# Minibinder substitutions against an ECF sigma subunit

The target is an ECF-family RNA polymerase sigma subunit from Geodermatophilaceae, or possibly one domain of it.

Target sequence: MAMQGEAAPAPEHPPPSSASLVEEAYRTTGSAVLGYALRRTATREDALDVVAETFATAWRRRDDVPVDADQIRPWLFGIARRCLANTARGHRRAARLGERLADAFGETGACIPDHAGSPDEDGRLHEALELLTPDDRELVTLVAWESLTPAEAAQVLGIPAGTARVRLHRARTRLRAALSVPDRDQEALRDDV

Starting binder sequence: MLKIKNHFDLENGPSKVEETRTEDGKKTTEIFDFSKYGLSFEERAKIVRAALRIQIKEWIKQQ

Computed backbone of the complex, before any changes:
């Protein structure tokens, strides 16, 4: 019987197909895409719609999926960002990034330990973040919240990496200066003698 | 040095906060897994939003 006359087995580790790369991206990075969407949409339903459309688009573009695992997140976030711009429920003003920043800085009783800073410091930081352009706020949150490098964030935004680095440097400097502004009037509060 | 990482579960949404501290080159990592405490989606989102504030502050401190 020549059942064993089949061609030699494929290499021990054949290269991943485009379909298998998308399946792996969903399994390893789907939660990160959900987190990205939750921070930029008004409702959980809208965030889940962004996730679904992101991976539907990734499937349609599966021949473009990066084989380098380190490139999966910025590639998917680029797709998700476009889905946010295109959905009828993507955002409206109520779900915009500025509103998420306001929510984050408006909650002083969070479960996170007290090294989170003081309410006065948080207020100054929030005001400084609101003085950034919307584009600069988006860039800052991509690196701070999504843990992207400046080059990866630039890829998500479709801007040159050098431009992203300059904008991030300027934004960090302005935000750091806002935290360093002295508040001297609290020292004047003493017991009357 | 303190690093904060938020974890999300596709089924349940916000699920964990991971803290990594580096002191004298020694790293310690603690995970606060709040997915198992019966918290509502909003209560879990509130924890994540507080962590987002810390993430901005830690990023600002970097050179």
């Amino acid at each position: 019987m020549a059942m064993q006359g089949e061609a030699a087995p494929a290499p021990e580790h054949p290269p991943p197909s485009s379909a298998s790369l998308v399946e792996e991206a969903y399994r390893t990075t789907g939660s990160a895409v959900l987190g990205y969407a939750l921070r930029r949409t008004a409702t959980r339903e809208d965030a889940l719609d962004v996730v679904a459309e992101t991976f539907a688009t990734a499937w349609r573009r599966r021949d473009d999926v990066p084989v380098d695992a380190d490139q999966i997140r910025p590639w998917l976030f680029g797709i998700a960002r476009r889905c946010l711009a295109n959905t009828a429920r993507g955002h409206r003003r109520a779900a915009r990034l500025g509103e998420r920043l306001a929510d984050a800085f408006g909650e002083t009783g969070a479960c996170i330990p007290d090294h989170a800073g003081s309410p006065d410091e948080d207020g100054r930081l929030h005001e400084a973040l609101e003085l950034l352009t919307p584009d600069d706020r988006e860039l800052v949150t991509l690196v701070a919240w999504e843990s992207l490098t400046p080059a990866e964030a630039a890829q998500v935004l479709g801007i040159p990496a050098g431009t992203a680095r300059v904008r991030l440097h300027r934004a960090r400097t302005r935000l750091r200066a806002a935290l360093s502004v002295p508040d001297r009037d609290q020292e004047a509060l003493r017991d009357d003698v | 040095m303190l690093k904060i990482k938020n974890h999300f579960d596709l089924e349940n949404g916000p699920s964990k906060v991971e803290e990594t501290r580096t002191e004298d080159g020694k790293k310690t990592t603690e995970i606060f897994d709040f997915s198992k405490y019966g918290l509502s989606f909003e209560e879990r989102a509130k924890i994540v939003r507080a962590a987002l504030r810390i993430q901005i502050k830690e990023w600002i401190k970097q050179q």

All structures here are computed, and every binding outcome is inferred from them rather than measured.

## Along the binder helix

The first variant, K61M, replaces binder Lys61, which only grazes target Arg176. The substitution is predicted to make the design bind about as well as before. Met61 just brushes target Arg176 and Leu179, probably too lightly to matter, and the starting design stays.

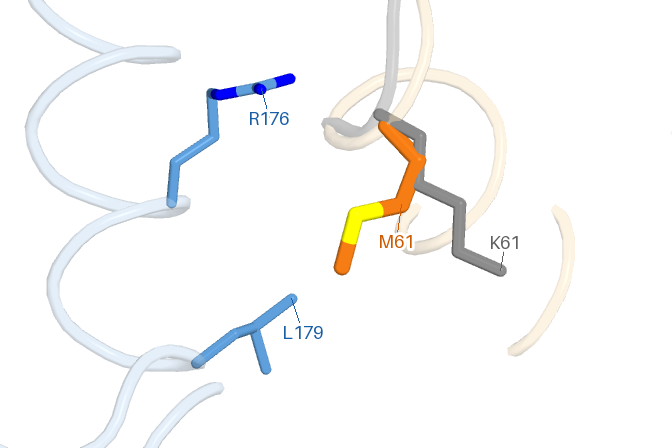
K61M beside target Arg176 and Leu179, with the old side chain gray, the new one orange and target residues blue. Throughout, dashed lines are the polar contacts of just the one model drawn; some don't hold up in repeat predictions, and the text doesn't count them.

A51V enlarges binder Ala51, which lies at the edge of target Ile112. The computed verdict is a roughly equivalent binder. Valine reaches Ile112 no better, so alanine is kept.

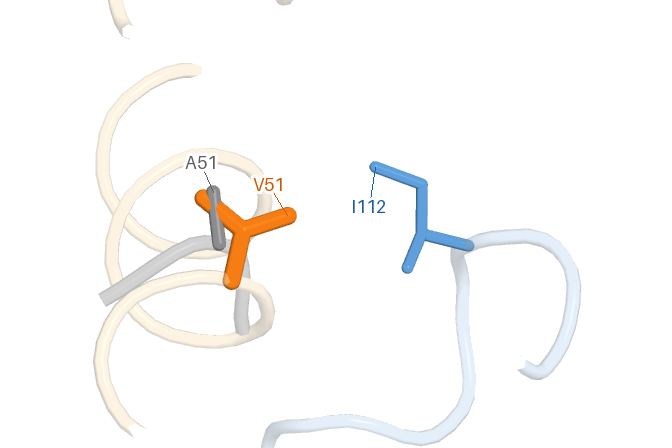
A51V beside target Ile112.

L52D puts a carboxylate in place of binder Leu52, which rests against target Arg39 and Trp145 and has a backbone hydrogen bond with the latter. Predicted binding after L52D is far stronger, and this becomes the best design so far. Asp52 keeps the Trp145 contacts and forms a salt bridge with Arg39. Nearby, binder Arg49 now meets target Arg100 and binder Gln55 hydrogen-bonds to the backbone of target Ala144, although binder Ile56 leaves target Leu125. The gain probably comes from giving the charge of Arg39 a partner, which leucine cannot do.

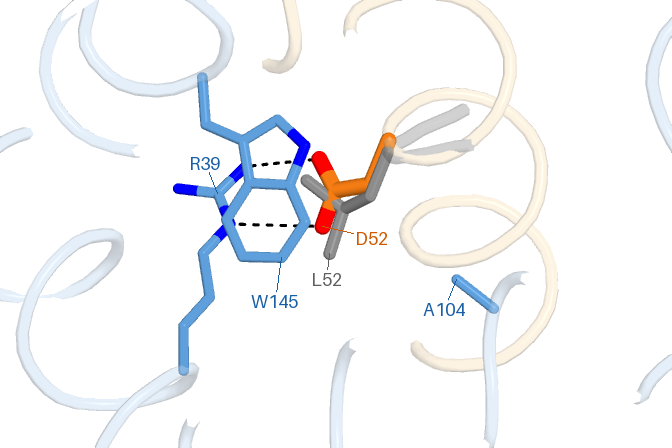
L52D among target Arg39, Ala104 and Trp145.

I54Q swaps binder Ile54, which leans on target His115, for a polar residue. The variant is modelled as comparable to the best design so far and is not kept. Gln54 has no lasting contact with the target, and a hydrogen bond from binder Glu19 to His115 is among the other losses, suggesting that this edge contributes little.

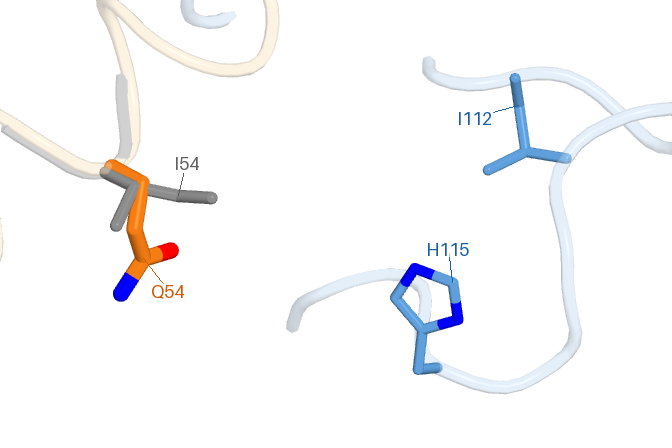
I54Q near target Ile112 and His115.

I56L moves the side-chain branch of binder Ile56, which sits against target Phe105 and Trp145. The predicted change in binding is an increase, and I56L is carried forward with L52D. Leu56 keeps Phe105 and trades Trp145 for target Leu129, while binder Arg49 and Gln55 lose their packing against target Arg100 and Trp145, respectively. Since the two residues are isomers, a better fit of shape to this hydrophobic patch is the likely reason.

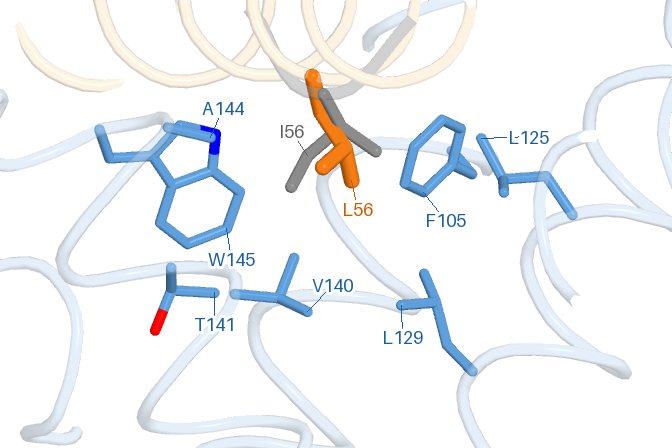
I56L among target residues including Phe105, Leu129 and Trp145.

K57I removes the charge of binder Lys57, which forms salt bridges with target Glu121 and Asp122 and touches target Leu125. In the prediction, it makes the design bind much the same, so lysine stays. Ile57 lies against target Phe105 instead, and this nonpolar contact may offset the lost charge pairs.

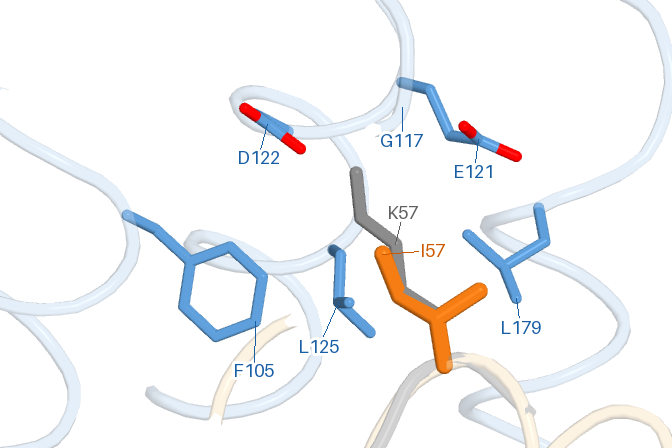
K57I with target residues including Phe105, Glu121, Asp122 and Leu125.

## The second strand and the middle of the helix

E19V changes binder Glu19, a second-strand residue with no persistent target contact in the best design so far. The computed verdict is an improved binder, and E19V joins L52D+I56L. Val19 also stays clear of the target, and the only gain is that binder Arg49 returns to target Arg100. The contacts do not readily explain the result, though valine's preference for strands might steady the fold.

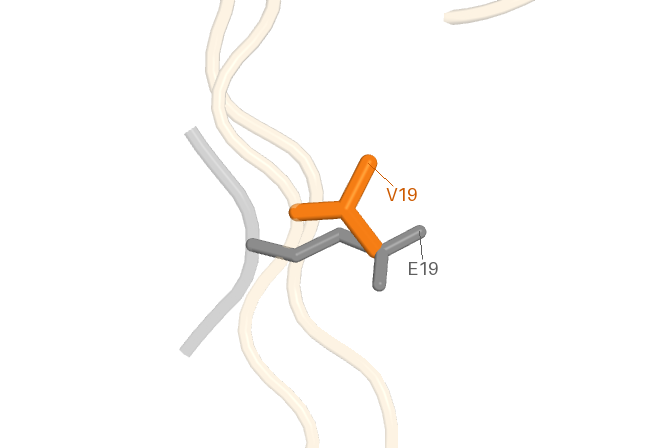
E19V, with no target residue close enough to be drawn.

L56R places a charge where binder Leu56 nestles against target Phe105 and Leu129. Predicted binding after L56R is far weaker, and leucine is retained. Arg56 touches target Leu129 and Val140 but loses Phe105, and binder Arg49, Arg53 and Gln62 also give up contacts. A patch that accepts isoleucine and prefers leucine probably penalizes the burial of a long, charged side chain.

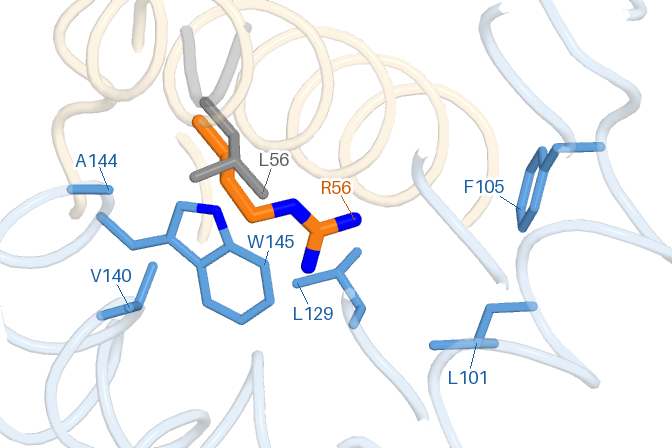
L56R among target residues including Phe105, Leu129 and Val140.

## The first strand and its loop

D9M replaces binder Asp9, which only skims target Ser31 and Leu34. The variant is predicted to be a weaker binder than the best design so far and is set aside. Met9 skims the same residues, so the contacts leave the loss unexplained.

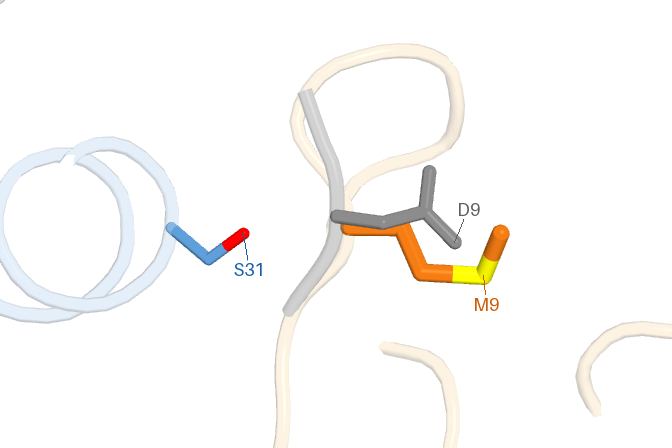
D9M beside target Ser31.

F8Y adds a hydroxyl to binder Phe8, whose ring covers target Ser31, Gly35, Leu38 and Arg39. The computed change in binding is essentially none, and phenylalanine stays. Tyr8 covers most of the same surface, with a hydrogen bond to Arg39 and a backbone hydrogen bond to Ser31. The shared ring seems to do the work, lying in the space that glycine leaves on the target helix.

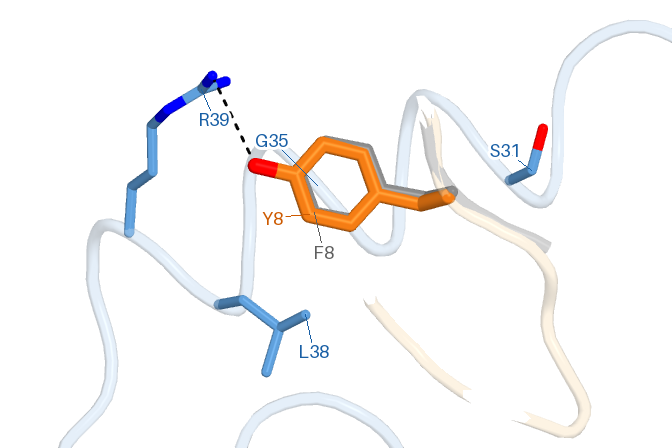
F8Y against target Ser31, Gly35, Leu38 and Arg39.

L10I reshapes binder Leu10, a loop residue in contact with target Tyr26, Gly30, Ser31 and Leu34. It is expected to make the design bind about equally well and is not adopted. Ile10 retains only Gly30 and Leu34, which suggests that a nonpolar contact there suffices.

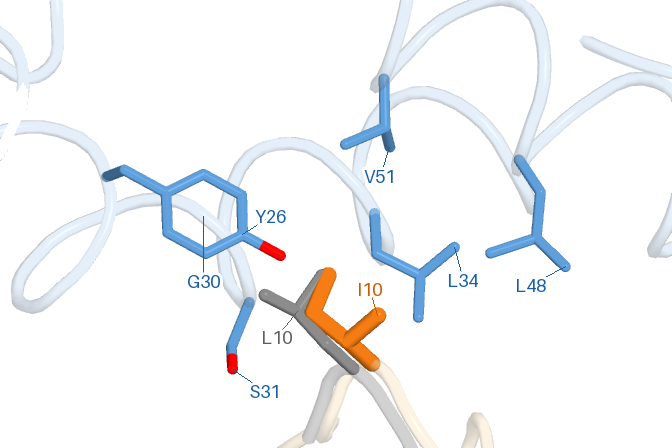
L10I with target residues including Tyr26, Gly30, Ser31 and Leu34.

F8P puts proline in place of binder Phe8, the ring spanning target Ser31 to Arg39. The predicted verdict is a severely impaired binder, so Phe8 remains. Pro8 touches target Ser31 and Leu34 and has a backbone hydrogen bond to Ser31, but it leaves Gly35, Leu38 and Arg39 behind. Since tyrosine is tolerated, losing the aromatic surface is a likely cause, and proline may also distort the strand.

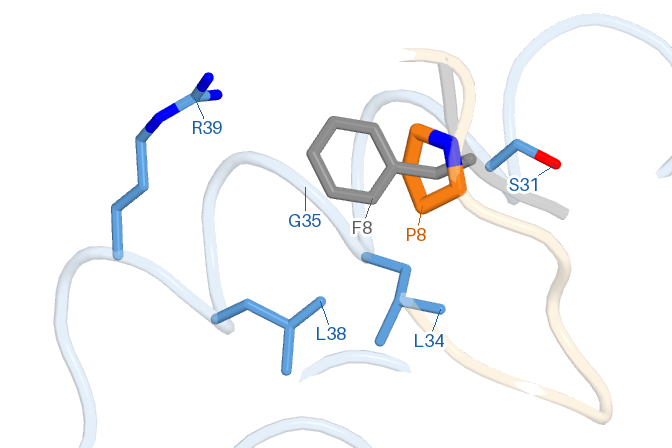
F8P with target Ser31, Leu34, Gly35, Leu38 and Arg39.

## Around the target's arginines

R49F makes an aromatic residue of binder Arg49, which lies against target Arg100. Modelled binding after R49F is about the same, and arginine is kept. Phe49 reaches target Leu38 and Arg39 as well as Arg100, and binder Phe32 and Ile47 pick up target Cys111. However, binder Arg53 and Leu56 both lose target Phe105, so gains and losses may cancel.

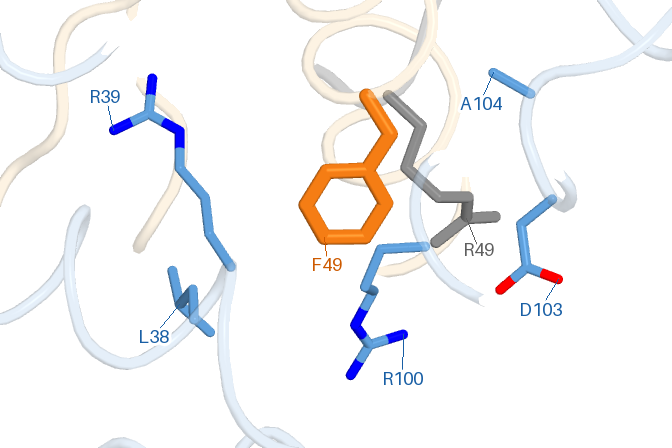
R49F with target residues including Leu38, Arg39 and Arg100.

Q62E adds a charge at binder Gln62, which makes backbone hydrogen bonds with target Arg172 and Arg176. The variant is predicted to be on a par with the best design so far and is not carried forward. Glu62 makes the same bonds and no salt bridge, so the side chain probably matters little.

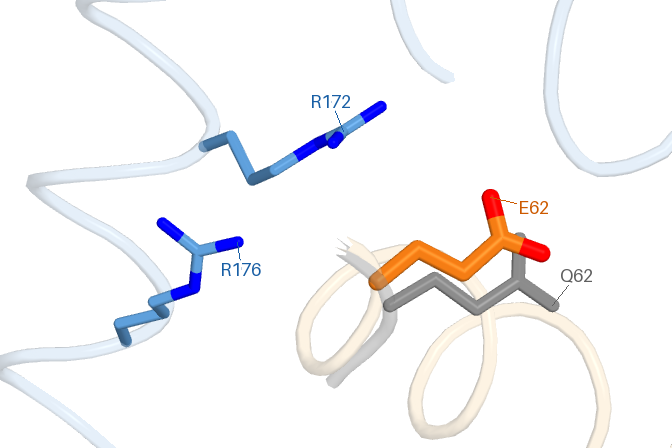
Q62E beside target Arg172 and Arg176.

N6D introduces an acid at binder Asn6, a first-strand residue just within reach of target Arg39. The predicted change in binding is a decrease, so asparagine stays. Asp6 does form a salt bridge with Arg39, and the contacts alone do not account for the loss. Possibly, with Arg39 already paired to binder Asp52, another carboxylate gains too little to repay the cost of shedding water.

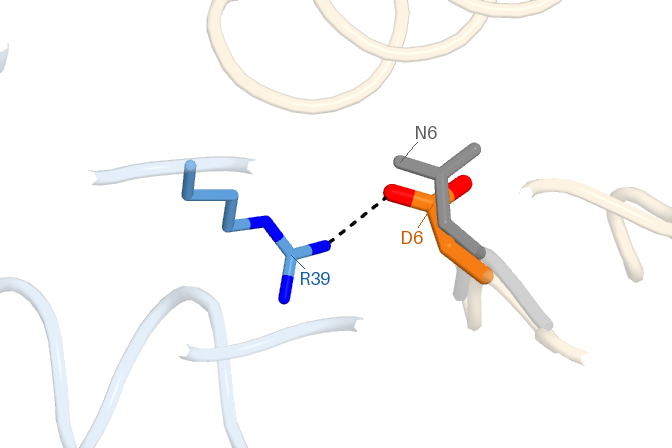
N6D beside target Arg39.

Q63N shortens binder Gln63, which lightly touches target Arg172 and Arg176. The substitution is computed to leave binding much as it was, and glutamine is retained. Asn63 makes a backbone hydrogen bond with Arg172, perhaps worth little at a chain end that is likely to be mobile.

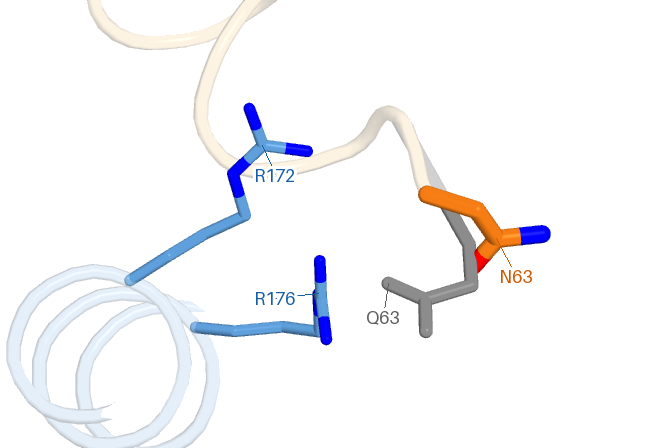
Q63N beside target Arg172 and Arg176.

D52Y replaces binder Asp52, which pairs with target Arg39 and contacts target Trp145. The predicted verdict is a greatly impaired binder, and aspartate stays. Tyr52 keeps the Trp145 contacts and both touches and hydrogen-bonds to Arg39, but the salt bridge is gone. Farther along, binder Ile60 loses target Leu125 and binder Gln62 loses its bond to target Arg172. Leucine and tyrosine each fare far worse than aspartate, which points to a need for negative charge, small size or both.

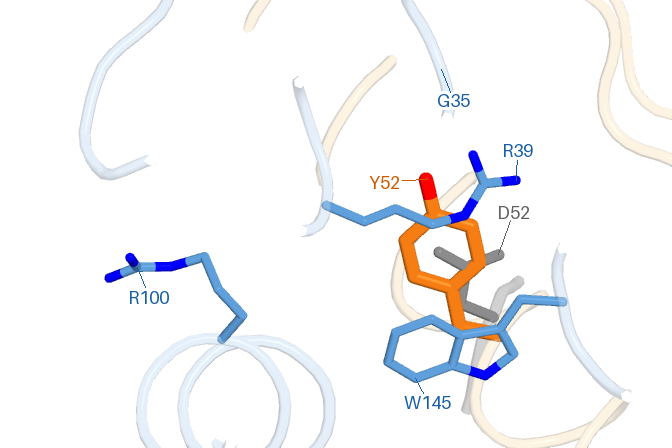
D52Y among target Gly35, Arg39, Arg100 and Trp145.

## The interface as a whole

The best design overall is L52D+I56L+E19V. It is predicted to bind far better than the start, and its interface is modelled with confidence.

Final binder sequence: MLKIKNHFDLENGPSKVEVTRTEDGKKTTEIFDFSKYGLSFEERAKIVRAADRIQLKEWIKQQ

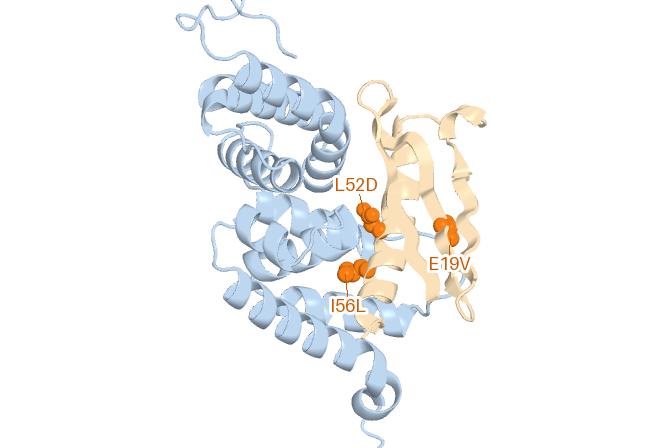
The final complex, with the target pale blue, the binder pale orange and side chains that differ from the start as orange spheres.

For this target, the predictions favor a short acid at binder position 52 to pair with target Arg39, leucine at 56 against target Phe105 and Leu129, and an aromatic ring at 8 over target Gly35 and Leu38. For less clear reasons, they also prefer valine to glutamate at 19 and aspartate to methionine at 9.

Other modelled contacts look important but are untested by substitution. Binder Trp59 lies against target Val140, Val143, Ala144, Leu168 and Arg172, binder Ile60 meets target Leu125, Leu175 and Leu179, and binder Arg53 pairs with target Asp122. Binder positions 10, 49, 51, 54, 57 and 61 to 63 each tolerate the one alternative tried.

The predictions argue against a bulky neutral residue at binder position 52, arginine at 56, proline at 8, and an extra acid at 6 when target Arg39 already has a partner.